# Side-chain changes in a minibinder against a BTB domain-containing protein

The target was a BTB domain-containing protein from Bilateria.

Target sequence: MADLADDAVLFQASDFPSQGYSLMQDIRRQGKLCDVTLKVGDHKFTAHRIVLAATIPYFHAMFTHDMVECKQDEISIQGIEPSALEAMVNYAYCGQVQMDVTNVQSLLVAASFLQLHPVKEACCSFLEDR

Starting binder: GESVLDRLRRLLAKAKKEALRTLLLILIDVLKERGSERLVAIFAPYVDALERLLSEGGDDDEEEDAEDIDEYFEDGVSAAEIFARLFFRRPAQ

Co-folded model of the target and the binder:
Amino acid sequence: MADLADDAVLFQASDFPSQGYSLMQDIRRQGKLCDVTLKVGDHKFTAHRIVLAATIPYFHAMFTHDMVECKQDEISIQGIEPSALEAMVNYAYCGQVQMDVTNVQSLLVAASFLQLHPVKEACCSFLEDR
Amino acid sequence: GESVLDRLRRLLAKAKKEALRTLLLILIDVLKERGSERLVAIFAPYVDALERLLSEGGDDDEEEDAEDIDEYFEDGVSAAEIFARLFFRRPAQ
């Protein structure tokens, strides 16, 4: 039993990434640790820059460049409906978006603006099945 | 016949408001990436509505004042708002 180099094991927690995002969503809903506010018209949504940058290409480009926008506490977004932006923020944390015939158009515009290809594809699939 | 994609490109050449241009670019990109027969059928009525607005605005001879499609959308309207308004102007399917 002296040389046990092959006794090492790798433990991998299942669901670790999804559990992490779920907890970050809980923290966001409590209004804690948020470091950015997204504004559309009179609507404001707080979030974590790191989560938005990790999941949404538009914010990845905005927050990872050495630019003035990188340091602003409040980011004004135009061209996206408030309910669609809220859905995209929720998507960033949970990977889910509920779509129906009343919102699929606004979601497609929002996902296109945010360069969020998986949601664009889901909107197109929804339209094709109907 | 002229494809829905070609019609969208022609409308983009005429559009002046940034929100309308943004919407047209989005629809063009979607059809280039995924131009299925069903999706083309879904977008065709939106193109019909836009072409009708352009016709109402200036389809007369050169001696009459022509209105462009942008006169039907106020300043500050978003691409999503235009898309939603066109939904209600579509011909019945």

All structures and effects described here came from computational prediction, and none was confirmed by experiment.

## Leucine 39 to alanine, phenylalanine 43 to threonine, glutamate 81 to aspartate

In the starting binder, the first reference, Leu39 of helix 3 lay against target Cys124 and Glu128, and Phe43 grazed target Leu127. Binder Glu81, in helix 4, sat near the target's own Glu81. The candidate came out behind in the prediction and could not be placed reliably. Shrinking two hydrophobic side chains probably weakened the packing, while aspartate retained the unfavorable charge.

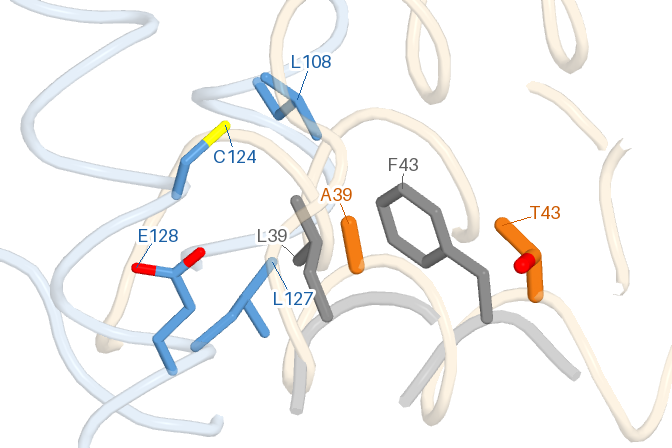
Leucine 39 to alanine and phenylalanine 43 to threonine, overlaid on the reference pose near target Cys124 and Leu127, with old side chains gray, new ones orange and target residues blue. Only one of the repeated predictions is pictured each time, with dashes for its possible hydrogen bonds; a bond that most other predictions lack is treated as absent in the text.

## Isoleucine 26 to threonine, leucine 39 to phenylalanine

Binder Ile26, in helix 2, touched target Val109 and Ser112, while Leu39 met Cys124 and Glu128. Predicted affinity was much higher, and this candidate became the reference. The binder repositioned, with Thr26 also reaching target Leu108 and Phe39 lying against Glu121 and Cys124. Binder Asp29 gained a hydrogen bond to target Ser112, and Arg38 took over Arg34's bonds to target Glu121 and Ser125. The smaller threonine may have let helix 2 settle closer, although neither change was tested alone.

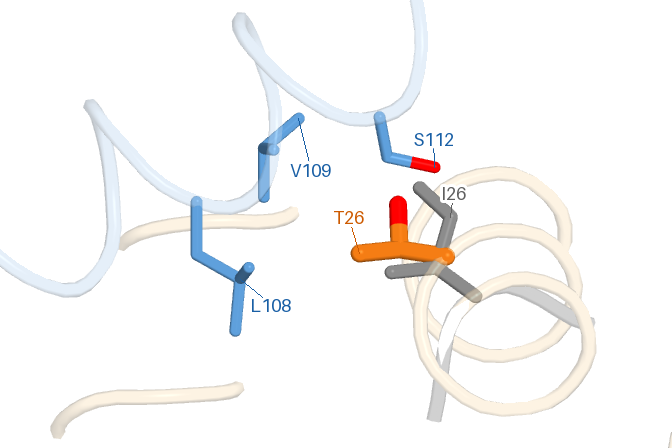
Isoleucine 26 to threonine, with target Leu108, Val109 and Ser112.

## Phenylalanine 39 to leucine, phenylalanine 88 to arginine

Binder Phe39 contacted target Glu121 and Cys124, whereas Phe88, in helix 4, had no consistent partner. The predicted effect was positive, and both changes were kept. Leu39 touched Cys124, and Arg88 made no lasting contact, leaving the gain unexplained. Since phenylalanine 39 proved dispensable, Thr26 was the likelier source of the previous advance.

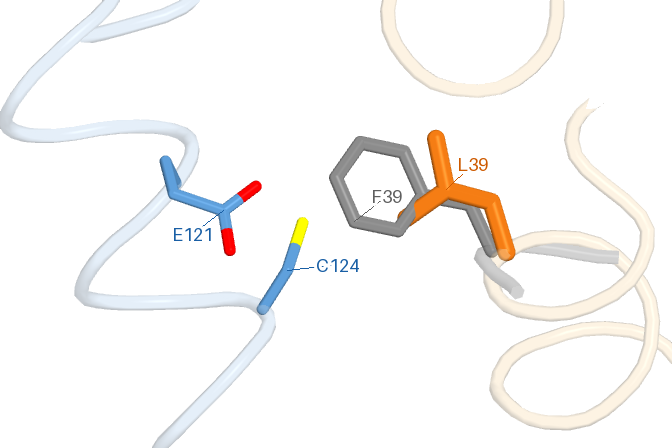
Phenylalanine 39 to leucine, with target Glu121 and Cys124.

## Isoleucine 42 to tryptophan, alanine 79 to phenylalanine, alanine 80 to arginine

Binder Ile42, in helix 3, rested against target Cys124, Leu127 and Glu128. In helix 4, Ala79 touched target Val109, and Ala80 touched target Glu81 and Ser106. This candidate fell far behind in the prediction, with no dependable binding position. All three replacements added bulk where the chains already met, so crowding was a plausible cause.

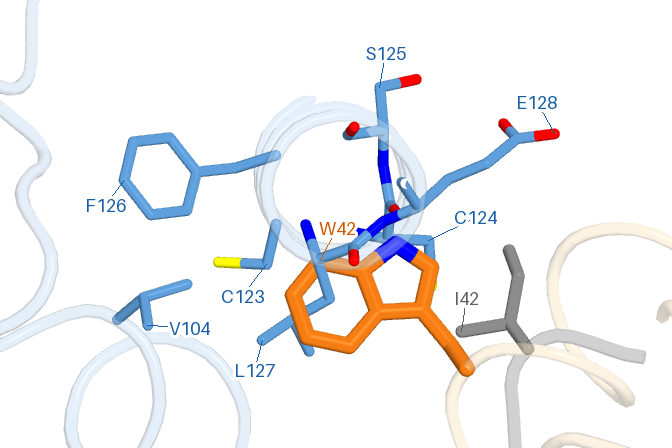
Isoleucine 42 to tryptophan, overlaid on the reference pose near target Cys124, Leu127 and Glu128.

## Leucine 23 to threonine, proline 91 to leucine

Neither binder Leu23, in helix 2, nor Pro91, at the end of helix 4, regularly touched the target. Together the changes were expected to help, and they entered the reference. Leu91 lay against target Arg130, and Thr23 brushed Gln105 and Val109. As the binder moved, its Glu18 reached target Gln78 and its Thr22 reached Gly79 and Val109, while Asp29 and Arg38 lost their bonds to Ser112, Glu121 and Ser125. The wider contact surface may have outweighed those losses.

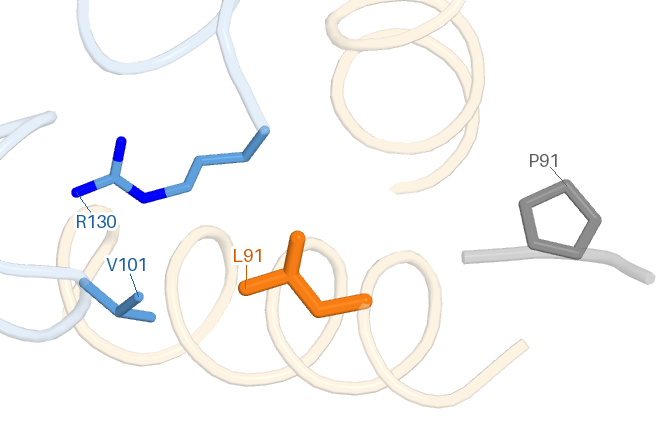
Proline 91 to leucine near target Val101 and Arg130, with the earlier binder overlaid on the new pose.

## Valine 30 to arginine, alanine 80 to histidine

Binder Val30, in helix 2, sat against target Leu108 and Cys124, and Ala80 lightly touched target Glu81, Gln105 and Ser106. The predicted effect was strongly negative, and no reliable complex emerged. Arginine probably fitted poorly on the nonpolar patch beneath position 30, and histidine may have crowded position 80.

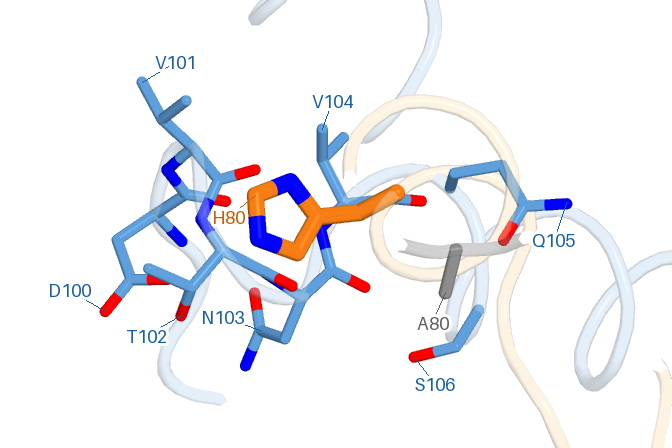
Alanine 80 to histidine, overlaid on the reference pose near target Gln105 and Ser106.

## Serine 36 to isoleucine, arginine 38 to histidine

Both binder residues engaged target Glu128: Ser36 hydrogen-bonded to it from the loop before helix 3, and Arg38 lay along it and bonded to its backbone. Predicted affinity dropped sharply, and the binder's placement became uncertain. Isoleucine has no hydroxyl and histidine lacks arginine's reach, so either could have loosened the hold on Glu128.

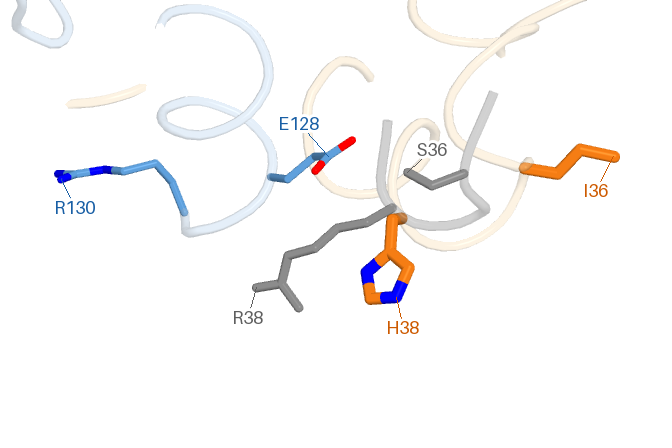
Serine 36 to isoleucine and arginine 38 to histidine, with target Glu128 and Arg130.

## Isoleucine 69 to arginine, phenylalanine 87 to leucine

Binder Ile69 lay in a loop without a regular target partner, while Phe87, in helix 4, touched target Val101, Leu127 and Arg130. The prediction was essentially unchanged, and the reference stood. Leu87 kept the same partners and Arg69 found none, suggesting that position 87 did not require an aromatic ring.

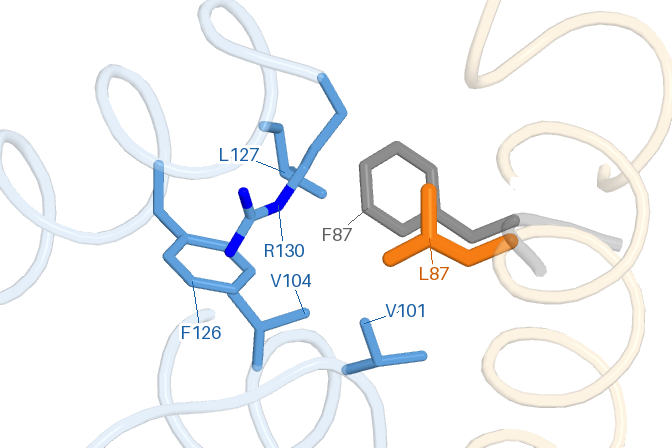
Phenylalanine 87 to leucine, with target Val101, Leu127 and Arg130.

## Leucine 54 to alanine, alanine 80 to serine

Binder Leu54, in helix 3, made no persistent target contact, and Ala80 skimmed target Glu81, Gln105 and Ser106. The candidate came out level in the prediction and was not adopted. Ala54 stayed clear of the target, while Ser80 hydrogen-bonded to target Glu81 and, through backbone, to Gln105. Serine appeared small enough to fit, but the loss of binder Arg34's bond to Ser125 and Leu39's contact with Leu127 may have offset any benefit.

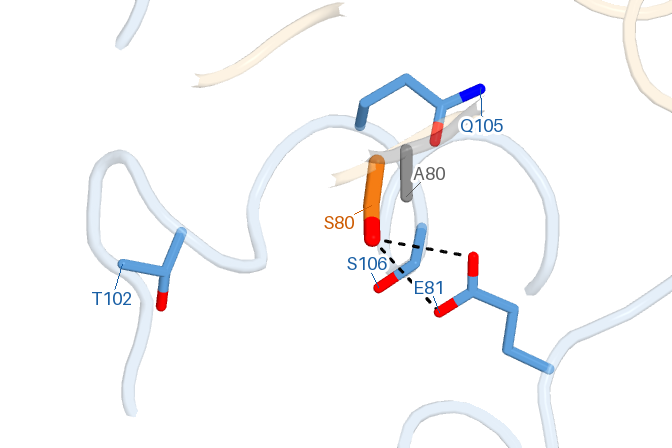
Alanine 80 to serine, with target Glu81, Gln105 and Ser106.

## Glutamate 18 to proline, isoleucine 69 to arginine, alanine 79 to proline

Binder Glu18 touched target Gln78, Ala79 grazed target Gln105, and Ile69 had no partner. This candidate came out ahead in the prediction and replaced the reference. The substituted positions kept their previous contacts, but hydrogen bonds appeared from binder Thr22 to the target Gly79 backbone, from Thr23 to Gln105 and from Asp29 to Ser112. Thr22 left Val109. Because Arg69 had appeared in a neutral candidate, the prolines were the likelier contributors, perhaps by adjusting helices 2 and 4.

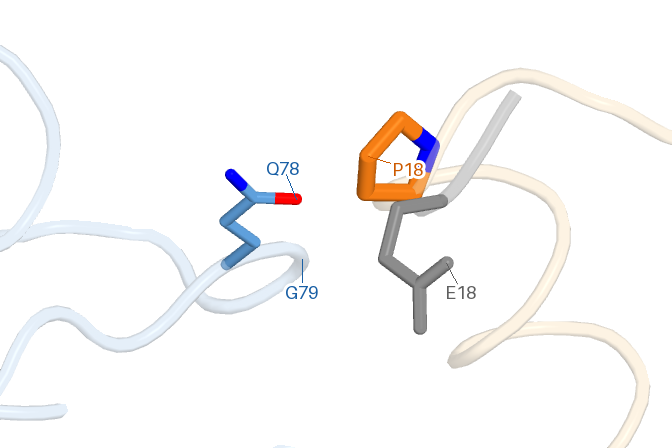
Glutamate 18 to proline, with target Gln78 and Gly79.

## Glutamate 2 to proline, phenylalanine 87 to tyrosine

Binder Glu2, near the amino terminus, did not engage the target, and Phe87 contacted target Val101, Leu127 and Arg130. Predicted affinity barely moved, so neither change was kept. Pro2 remained unengaged, and Tyr87 preserved the packing while hydrogen-bonding to the Leu127 backbone. That bond may only have repaid the cost of removing water from the hydroxyl.

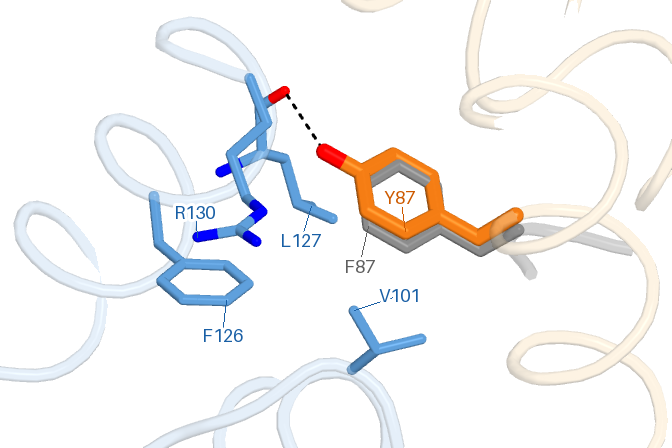
Phenylalanine 87 to tyrosine, with target Val101, Leu127 and Arg130.

## Alanine 19 to lysine, phenylalanine 43 to tryptophan

Binder Ala19, in helix 2, just reached target Gly79, and Phe43 rested on target Leu127. The predicted effect was negligible, leaving the reference in place. Lys19 formed a salt bridge with target Glu81, while Trp43 touched Leu108 and hydrogen-bonded to Gln105. Binder Thr23 lost its bond to Gln105, however, and Asp29 lost those to Ser112 and Lys120, so gains and losses seemed to cancel.

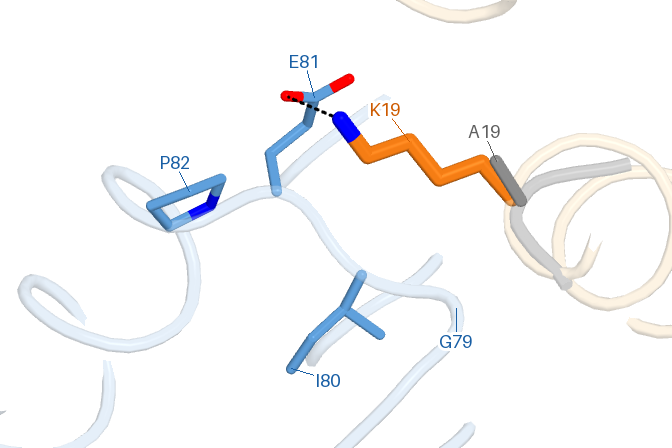
Alanine 19 to lysine, with target Gly79 and Glu81.

## Valine 30 to aspartate, leucine 39 to phenylalanine

Binder Val30 contacted target Leu108, Lys120 and Cys124, and Leu39 contacted Cys124, Leu127 and Glu128. The pair was expected to hurt severely and yielded no trustworthy pose. Phenylalanine 39 had been accommodated earlier, though in a different pose, so the likelier cause was a charge buried at position 30.

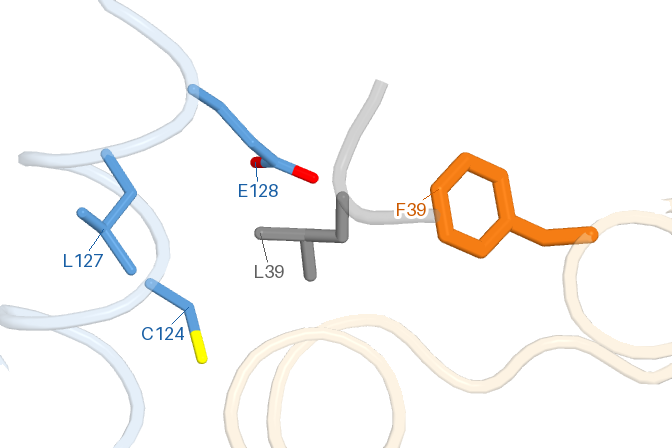
Leucine 39 to phenylalanine, overlaid on the reference pose near target Cys124, Leu127 and Glu128.

## Valine 30 to isoleucine, proline 79 to threonine

Binder Val30 lay against target Leu108, Lys120 and Cys124, while Pro79 brushed target Gln105. The prediction put this candidate about even with the reference, which was retained. Ile30 still touched Leu108 and Cys124, and Thr79 hydrogen-bonded to Gln105, although binder Asp29 lost its bond to Ser112. Tolerance of isoleucine, unlike arginine or aspartate, was consistent with a nonpolar preference at position 30.

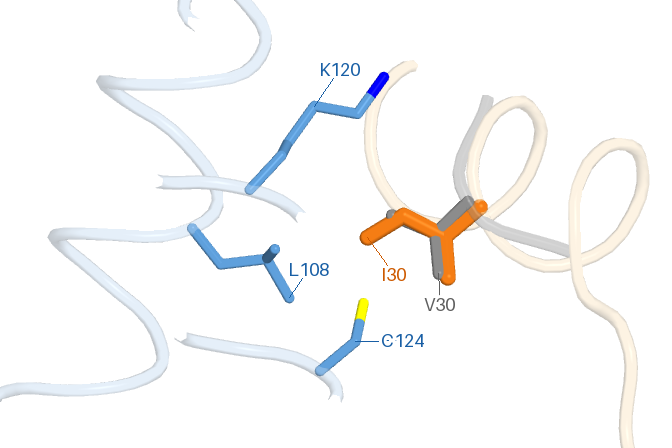
Valine 30 to isoleucine, with target Leu108, Lys120 and Cys124.

## Proline 79 to valine, phenylalanine 83 to aspartate

In binder helix 4, Pro79 lightly touched target Gln105, and Phe83 spanned Gln105 and Leu127. Predicted affinity was far lower. Val79 made no lasting contact, Asp83 only grazed Gln105, and the hydrogen bonds from binder Thr22, Thr23 and Asp29 disappeared. Replacing a large ring with a short carboxylate probably left a gap over Leu127, though valine may have contributed.

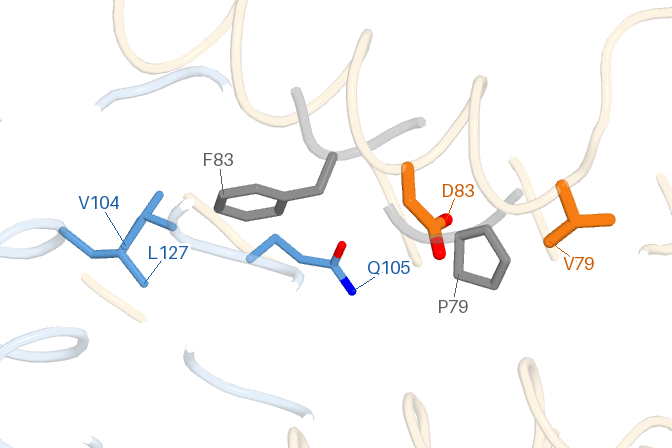
Proline 79 to valine and phenylalanine 83 to aspartate, with target Gln105 and Leu127.

## Arginine 34 to alanine, tyrosine 46 to leucine, arginine 88 to alanine

Binder Arg34, in the loop after helix 2, formed salt bridges with target Glu121 and Glu128 and touched Cys124. Tyr46, in helix 3, hydrogen-bonded to target Gln105, and Arg88 touched Val101. The predicted effect was large and negative. None of the replacements held a contact, and the binder slid away from target Gln78 and Gly79. Binder Arg38 formed a salt bridge with Glu128, apparently too little to compensate.

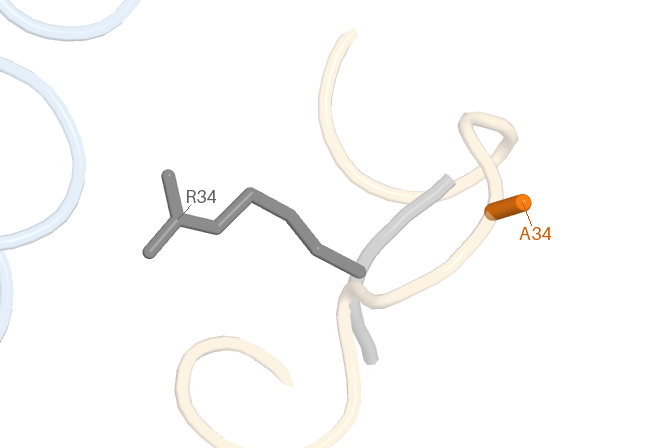
Arginine 34 to alanine, with the earlier binder overlaid on the new pose and no target residue near enough to show.

## Aspartate 29 to glutamate, arginine 34 to glutamate

Binder Asp29 bonded to target Ser112 and paired with Lys120, while Arg34 paired with target Glu121 and Glu128. The candidate came out well behind in the prediction. Neither new glutamate engaged the target, and the binder again moved off Gln78 and Gly79, with its Arg38 taking up the salt bridges. The acidic patch probably repelled Glu34, and the longer Glu29 may also have fitted poorly.

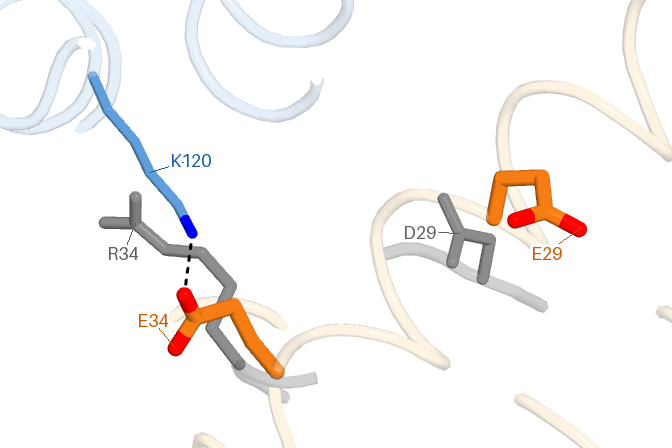
Aspartate 29 to glutamate and arginine 34 to glutamate near target Lys120, with the earlier binder overlaid on the new pose.

## Glutamate 33 to glutamine, arginine 38 to histidine, alanine 84 to valine

Binder Glu33, in helix 2, paired with target Lys120 but sat near the like-charged Glu121. Arg38 bonded to the target Glu128 backbone, and Ala84, in helix 4, grazed target Val101 and Thr102. Predicted affinity stayed about the same, as did the reference. Gln33 hydrogen-bonded to Lys120, His38 lay against Glu128, and Val84 met Thr102, while binder Thr23 and Asp29 lost hydrogen bonds. Since histidine 38 was tolerated here, its earlier partner, isoleucine 36, was the likelier cause of that setback.

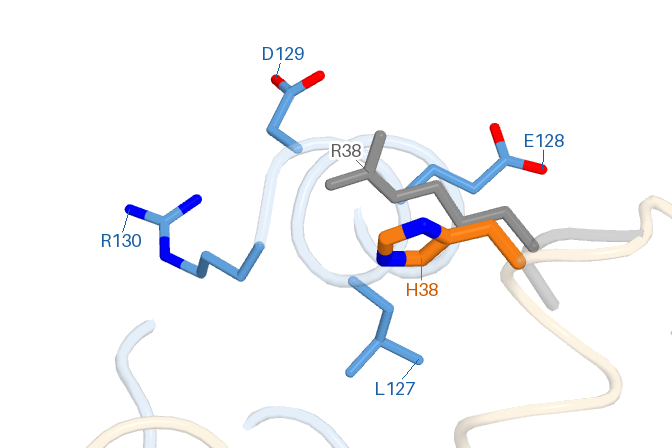
Arginine 38 to histidine, with target Leu127, Glu128 and Arg130.

## Threonine 26 to valine, phenylalanine 43 to arginine, proline 79 to leucine

Binder Thr26 contacted target Leu108, Val109 and Ser112, Phe43 rested on Leu127, and Pro79 skimmed Gln105. These changes were expected to hurt considerably. Val26 no longer reached Leu108, Arg43 had no stable partner, and Leu79 remained marginal. Binder Thr22 and Thr23 also lost their hydrogen bonds. Arginine probably suited the hydrophobic site poorly, but the other changes could have shared the blame.

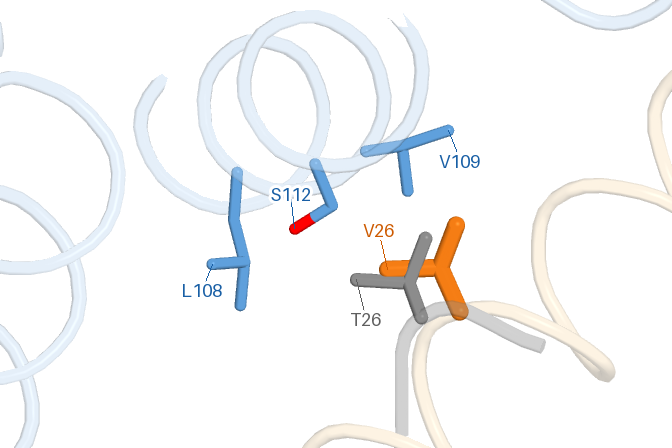
Threonine 26 to valine, with target Leu108, Val109 and Ser112.

## The final design and what the target favors

The best design was the reference established when the two prolines were introduced. It differed from the start by Pro18, Thr23, Thr26, Arg69, Pro79, Arg88 and Leu91. Its predicted affinity was much higher, and its interface was modelled with confidence.

Final binder: GESVLDRLRRLLAKAKKPALRTTLLTLIDVLKERGSERLVAIFAPYVDALERLLSEGGDDDEEEDAEDRDEYFEDGVSPAEIFARLFRRRLAQ

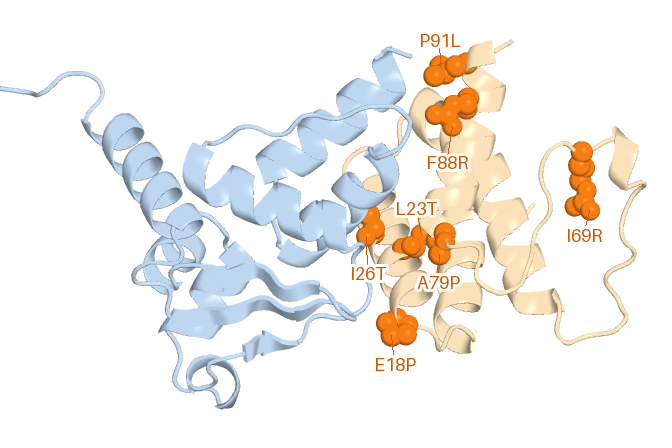
The final complex, with the target pale blue, the binder pale orange and side chains that differ from the start as orange spheres.

Because changes always came in groups, the preferences at single positions remained inferences. The predictions favored a hydrophobic center over target Leu108, Cys124 and Leu127, supplied by binder valine or isoleucine at 30, Leu39, Ile42, a large aromatic at 43 and Phe83. Position 87 accepted phenylalanine, leucine or tyrosine, and threonine appeared to suit position 26.

Around that center, the predictions favored matched polar groups. Binder Arg34 and Ser36 faced the acidic patch of target Glu121 and Glu128, Asp29 met Ser112 and Lys120, Thr23 and Tyr46 bonded to Gln105, and Thr22 bonded to the Gly79 backbone. Positions 33 and 38 tolerated glutamine and histidine, respectively, and position 80 appeared to need a small residue such as alanine or serine.

The predictions disfavored candidates that put charge at binder positions 30, 43 or 83, removed Arg34 or Ser36, shrank 39 and 43, or added bulky side chains at 42, 79 and 80. Extra hydrogen bonds or salt bridges brought no predicted gain when existing contacts were lost in exchange.